# Shaping a nanobody interface with peptidyl-prolyl cis-trans isomerase C

Target, peptidyl-prolyl cis-trans isomerase C: MARATARHILVASEDKCNELKSAIEGGADFAQLAKDNSTCPSGRSGGDLGSFGPGQMVKEFDTVVFSAPVGVVQGPVKTQFGYHLLEVTSRQD

Starting nanobody, numbered sequentially rather than by an antibody scheme: QWQLVESGGGLVQAGGSLRLSCTASGFTLSSRVTAWYRQTAGNEREWVAFIDSDGGTHYAKSVKGRFTISRDNAKNTVYLQMNSLKPEDTAVYYCATALDNGLAKAEAHWGQGTPVTVSS

Predicted starting complex, target first:
Amino acid sequence: MARATARHILVASEDKCNELKSAIEGGADFAQLAKDNSTCPSGRSGGDLGSFGPGQMVKEFDTVVFSAPVGVVQGPVKTQFGYHLLEVTSRQD
Amino acid sequence: QWQLVESGGGLVQAGGSLRLSCTASGFTLSSRVTAWYRQTAGNEREWVAFIDSDGGTHYAKSVKGRFTISRDNAKNTVYLQMNSLKPEDTAVYYCATALDNGLAKAEAHWGQGTPVTVSS
């Protein structure tokens, strides 16, 4: 039974999403960027999405969350809500 | 049967005001995040504002200070009060709602949209 935890930052444009990704890769704090930039309420908690199984998040997340390396920011991921940066924080297969 | 229905759009002169409503039936909005998005022809939907389950509000930079989002739990309705309207605010306005911490859940609900035209 697959479970994962993750965090994300949701922004309105791909350009902004790429800007934030570059900042994180350069050492900026993901949680602080989520608080400062995310258009999702989870931004107030550093982007934390909690624990979930397959199918509980938008489908675009499933392909990323259950295949990407833990601790490596992914994105931009385009969904019906905008552009996301997404980082799996734990995964259990 | 559940629905999420926007209303209140129309034609308004620049500088004017409109209030949009987003009313749910078949489910309740009080435990959800609800957001307004808008879309112009040929472009992707742009986030405008949200109100979370605790009543916290957040706004896009382009509308901050002019738009106010609110929720009336007794009427199961979220409002977007739009003041000081500009031609750039012309779009179809959609409401969307999701459970928990929000706008990444598979079970999001969207309305059909209400058009707003702001003329100069």

Every structure and binding outcome described here was predicted by computation, and none was measured.

## The CDR2 edge and the CDR3 loop

The first variant combined Gly56→Tyr in the binder's CDR2 with Asn101→Tyr in CDR3, and was predicted to bind about as well as the start. Tyr56 packed against target Arg44, which glycine had only grazed. Tyr101 merely brushed target His8 and Cys40, remaining as peripheral as the asparagine. Neither mutation was kept.

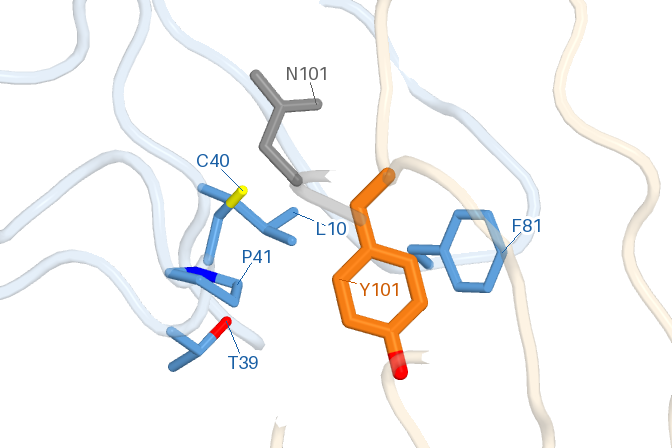
Asn101→Tyr near target Cys40, Pro41 and Phe81, with the old binder laid onto the new pose, the old side chain gray, the new one orange and target residues blue. In every panel, a dashed line is a polar contact in that particular model; a bond that most other predictions lack is treated as absent in the text.

With Asn101→Met and Ala106→Trp, computed binding went down sharply. Binder Ala106 had rested on target Met57 while its backbone hydrogen-bonded to that of target Gln56. The variant had no reliable pose and was dropped. A bulky indole may not fit where two backbones approach so closely, although the methionine could also have contributed.

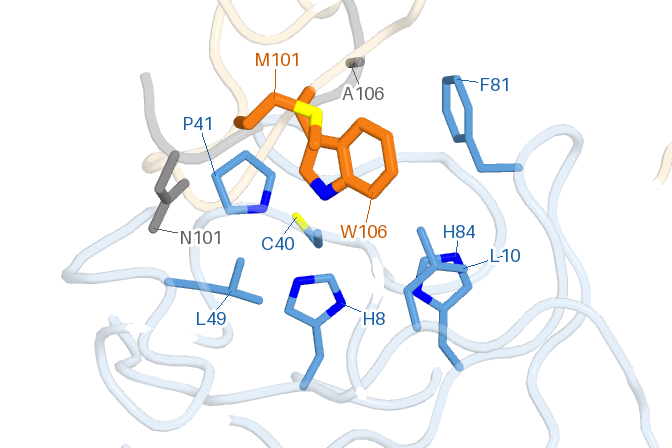
Asn101→Met and Ala106→Trp, shown with target His8, Leu10, Cys40, Leu49 and Phe81.

His58→Trp in CDR2 left computed binding essentially unchanged. Tryptophan lay against target Arg44, which histidine had scarcely reached, but the backbone hydrogen bond between binder Ala106 and target Gln56 disappeared. The gain and loss may have offset each other, and histidine stayed.

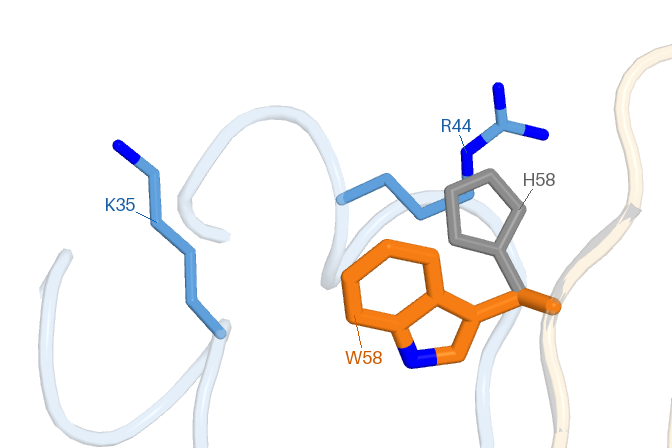
His58→Trp beside target Lys35 and Arg44, with the old binder superimposed on the new pose.

A variant carrying Val33→Ile in CDR1 and Leu103→Lys in CDR3 was predicted to bind far more weakly. Binder Val33 had contacted target Pro41, and Leu103 had nestled against target Leu10, Cys40 and Phe81. The new complex could not be modelled with confidence. Placing a charge on this nonpolar patch seems a likelier cause than slightly enlarging the valine, but the mutations were not separated, and both were discarded.

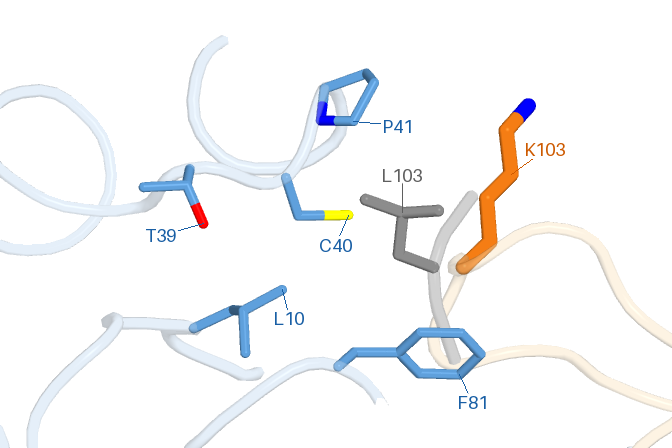
Leu103→Lys with target Leu10, Thr39, Cys40, Pro41 and Phe81.

Pairing Asn101→Tyr with Leu103→Asn made the nanobody much less likely to bind, by the model. No dependable pose emerged, and the pair was rejected. Because Tyr101 had been tolerated in the first variant, suspicion fell on Asn103. Asparagine is close to leucine in shape, but its polar amide is a poor match for target Leu10, Cys40 and Phe81.

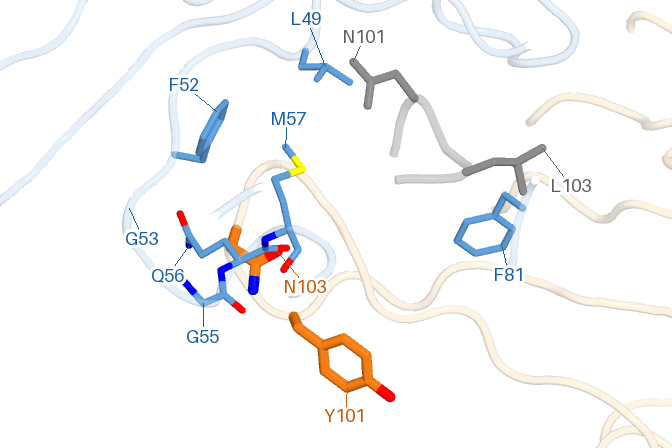
Leu103→Asn and Asn101→Tyr laid onto the earlier design's pose, with target Leu49, Gln56, Met57 and Phe81.

Asn101→His together with Leu103→Phe was level with the start by the score. His101 hydrogen-bonded to the backbone of target Asp48 and packed against target Leu49, both of which asparagine had only skimmed. Phe103 retained the contact with target Phe81 but gave up those with Leu10 and Cys40. An aromatic residue was thus tolerated at binder position 103, though neither mutation was adopted.

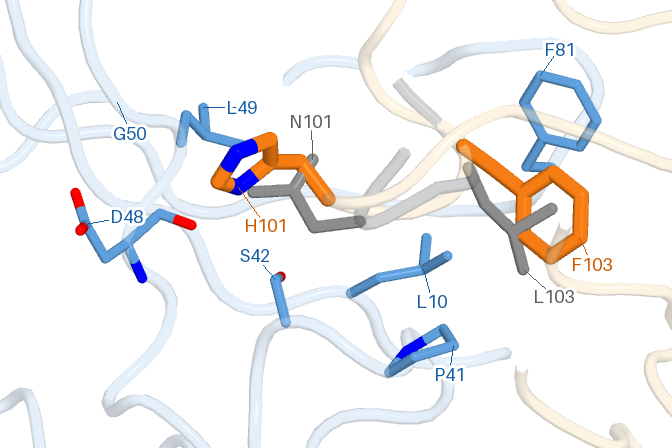
Asn101→His and Leu103→Phe among target Leu10, Asp48, Leu49 and Phe81.

Combining Leu103→Phe with Lys105→Leu made no appreciable difference to computed binding. This time the ring met target Cys40, Pro41 and Phe81, while binder residue 105 moved its contact from target Met57 to Gln56. Phenylalanine probably preserved the nonpolar character that lysine and asparagine had removed from position 103. The start remained the best design so far.

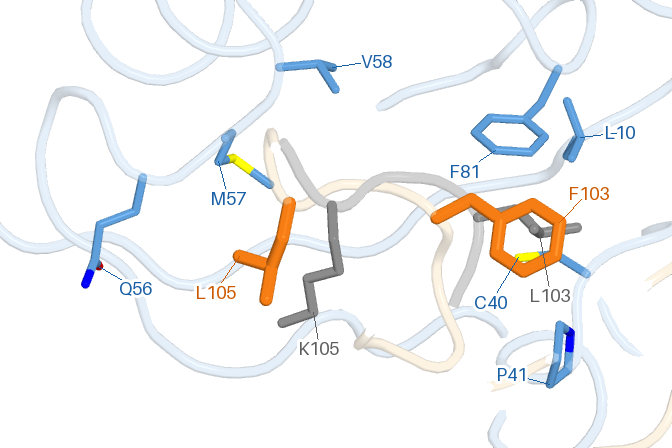
Leu103→Phe and Lys105→Leu with target Cys40, Pro41, Gln56, Met57 and Phe81.

## Around target Cys40, Pro41 and Arg44

The double mutation Phe50→Asp and Ala106→Asp was predicted to bind far worse. Phe50, in the binder's CDR2, had covered target Thr39, Cys40 and Pro41, and Ala106 had sat against target Met57. The variant could not be placed reliably and was set aside. Carboxylates are costly to strip of water, so either aspartate could have disrupted these largely nonpolar contacts.

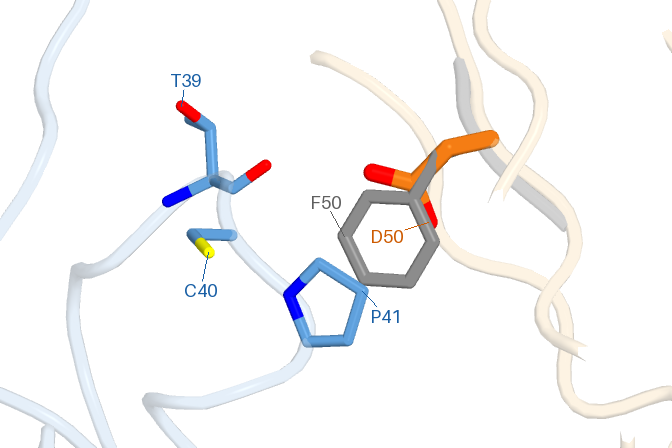
Phe50→Asp superimposed on the earlier design's pose, beside target Thr39, Cys40 and Pro41.

On its own, Gly56→Thr lowered computed binding. Glycine had made only glancing contact with target Arg44, and the variant yielded no trustworthy pose, so the contacts did not explain the loss. Size alone was an unlikely cause, since tyrosine had been tolerated here. Threonine's β-branching may have suited the loop's backbone poorly, and it was not retained.

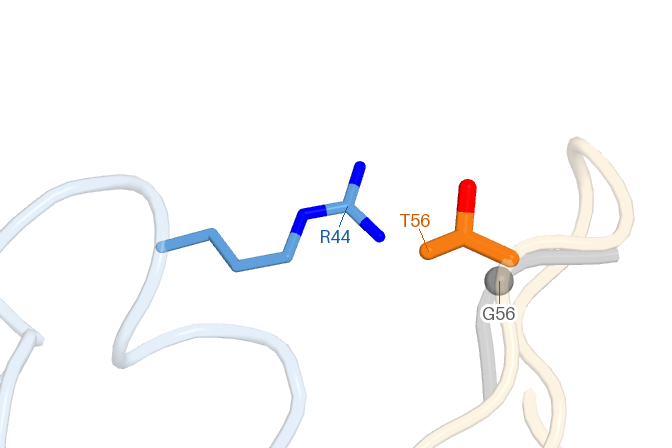
Gly56→Thr near target Arg44.

The neighbouring CDR3 mutations Asn101→Val and Gly102→Ile gave a variant that was inferior by the score. Both original residues had lain at the fringe of target Cys40, and the position of the mutated binder was uncertain. Adjacent β-branched residues might have restricted the loop, but neither could be blamed individually. The start again stood.

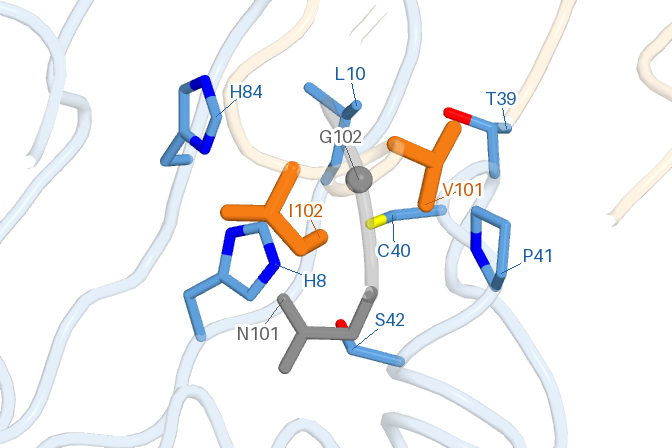
Gly102→Ile and Asn101→Val laid onto the earlier design's pose, with target His8, Leu10, Cys40 and Pro41.

When Gly56→Tyr was paired with Gly102→Ile, the nanobody was predicted to bind better and became the best design so far. Tyr56 packed against target Arg44, and Ile102 against target Cys40 and Phe81, where the glycines had offered almost nothing. The pose also shifted. Binder Leu103 left target Phe81, reached target His8 and Leu49, and took over the backbone hydrogen bond to target Val58 from binder Ala104, which also lost its contact with target Phe61.

The added packing plausibly helped, but neither mutation had been tested alone. Each had appeared earlier alongside a change at position 101 without benefit, suggesting that their effects depended on the rest of the sequence.

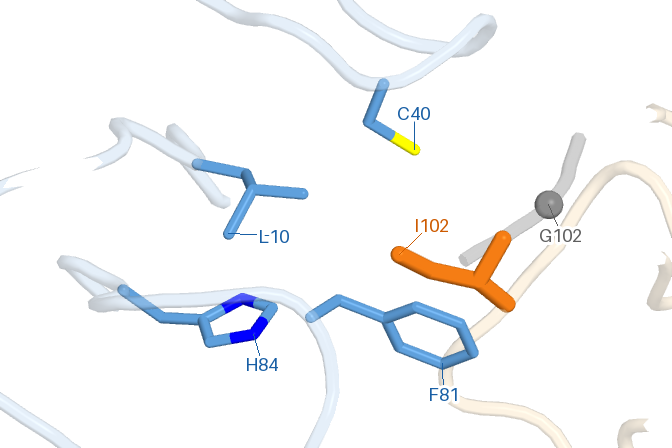
Gly102→Ile with target Leu10, Cys40, Phe81 and His84.

On this new background, Leu103→Phe with Ala104→Lys sent computed binding steeply down, and the pair was not kept. Phe103 preserved leucine's contacts with target His8, Leu49, Met57, Phe61 and His84, as well as the backbone bond to target Val58, against which it now also packed. Lys104, like the alanine, hardly engaged the target. These contacts did not account for the drop. The ring may have been crowded in its shifted site, or the lysine may have been unfavorable.

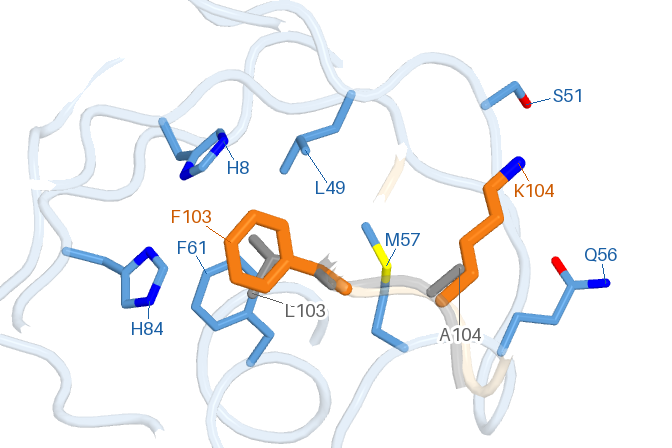
Leu103→Phe and Ala104→Lys with target His8, Leu49, Met57, Phe61 and His84.

## The target's helical rim and nonpolar patch

The single mutation His58→Lys was predicted to bind more tightly and was carried forward. Histidine had only brushed target Ser38, whereas lysine hydrogen-bonded to the backbone of target Lys35 and Ser38, at the end of a helix. Exposed carbonyl oxygens at a helix end are natural partners for an ammonium group. Lysine's charge and flexible reach probably supplied what histidine and the earlier tryptophan could not.

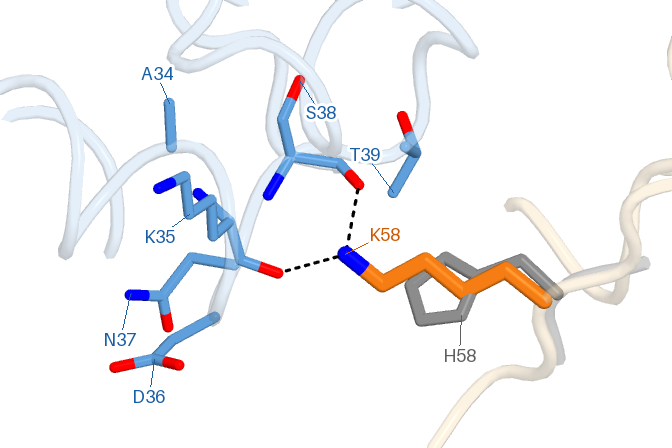
His58→Lys beside the target segment from Ala34 to Thr39, including Lys35 and Ser38.

Restoring the glycines through Tyr56→Gly and Ile102→Gly produced a variant predicted to bind more weakly than the best design so far. Neither glycine held a stable contact, and the pose moved. Binder Asp54 lost its salt bridge to target Arg44, and binder Leu103 exchanged target His8 and Leu49 for Leu10. Framework Tyr37 of the binder gained packing and a hydrogen bond with target Phe81, apparently too little to compensate. This supported the joint value of Tyr56 and Ile102, which both stayed.

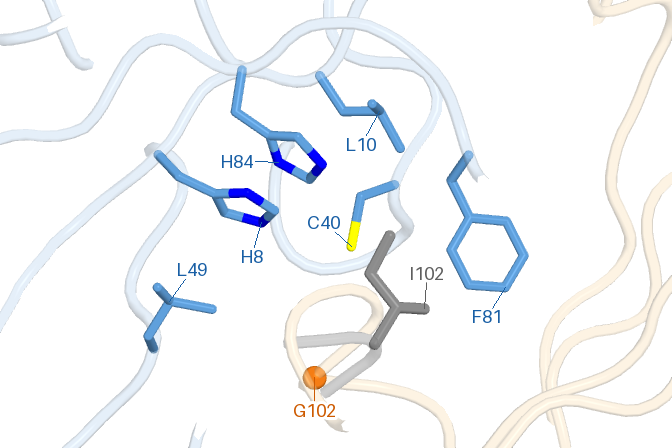
Ile102→Gly with target His8, Leu10, Cys40, Leu49 and Phe81.

With Ile102→Val and Lys105→Met, computed binding went up greatly, making this variant the best design so far. Val102 rested on target Leu49 instead of Cys40 and Phe81. Met105 kept lysine's packing against target Met57, though not its backbone bond to target Gln56. Elsewhere, binder Tyr37 gained packing against target Phe81 and a hydrogen bond to its backbone, and binder Asn101 settled against target Pro41. Binder Lys58 lost its bond to target Lys35, and binder Leu103 withdrew from target His8 and Leu49.

The smaller valine may have let CDR3 and the framework seat together, while methionine offered an uncharged partner for target Met57. The credit could not be divided between them.

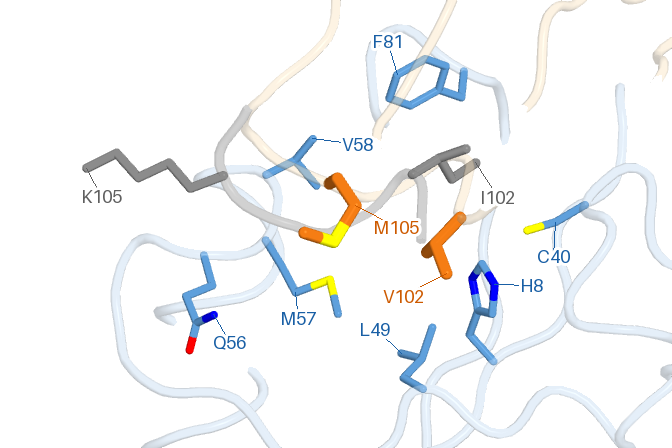
Ile102→Val and Lys105→Met with target Cys40, Leu49, Gln56, Met57 and Phe81.

Asp54→Glu in CDR2 was predicted to bind neither better nor worse. Both acids formed a salt bridge with target Arg44, whose flexible side chain could presumably accommodate the extra methylene group. Aspartate was retained.

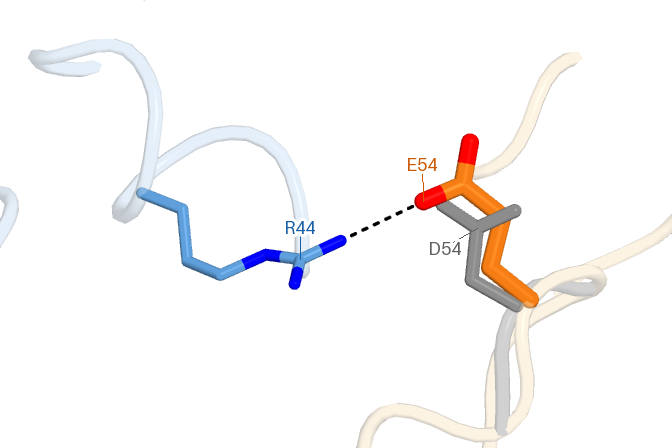
Asp54→Glu beside target Arg44.

## The interface as a whole

The best design overall carried Gly56→Tyr, His58→Lys, Gly102→Val and Lys105→Met. It was predicted to bind far better than the start, with a confidently modelled interface.

Final sequence: QWQLVESGGGLVQAGGSLRLSCTASGFTLSSRVTAWYRQTAGNEREWVAFIDSDGYTKYAKSVKGRFTISRDNAKNTVYLQMNSLKPEDTAVYYCATALDNVLAMAEAHWGQGTPVTVSS

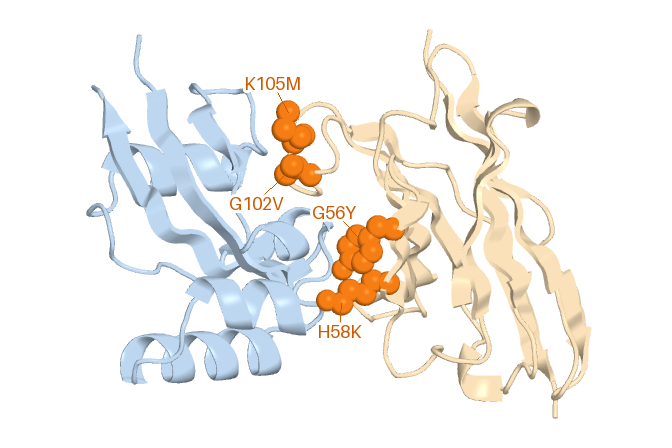
The whole final complex, with the target pale blue, the binder pale orange and the side chains that differ from the start as orange spheres.

The predictions favor a binder that covers the target's nonpolar surface with CDR3. In the best design, Leu103 lay against target Leu10, Cys40, Pro41 and Phe81, Val102 against target Leu49, and Met105 against target Met57. The small Ala104 and Ala106 paired their backbones with target Val58 and Gln56. Around this loop, binder Val33, Trp47 and Phe50 covered target Thr39 to Pro41, while binder Tyr37, Ala108 and Trp110 surrounded target Phe81. The framework residues among these were never varied, so their importance is inferred from contacts alone.

At the rim, the predictions favor complementary polar groups. Binder Asp52 and Asp54 paired with target Arg44, with Tyr56 packed alongside, and glutamate served about equally well at position 54. Binder Lys58 reached the backbone of target Ser38, and binder Glu44 engaged target Lys78 and Tyr83.

The predictions disfavor threonine at binder position 56, glycines at both 56 and 102, and Val101 beside Ile102. On the evidence of paired mutations, they also argue against lysine or asparagine at 103, aspartate at 50, bulk or charge at 106, and Phe103 combined with Lys104.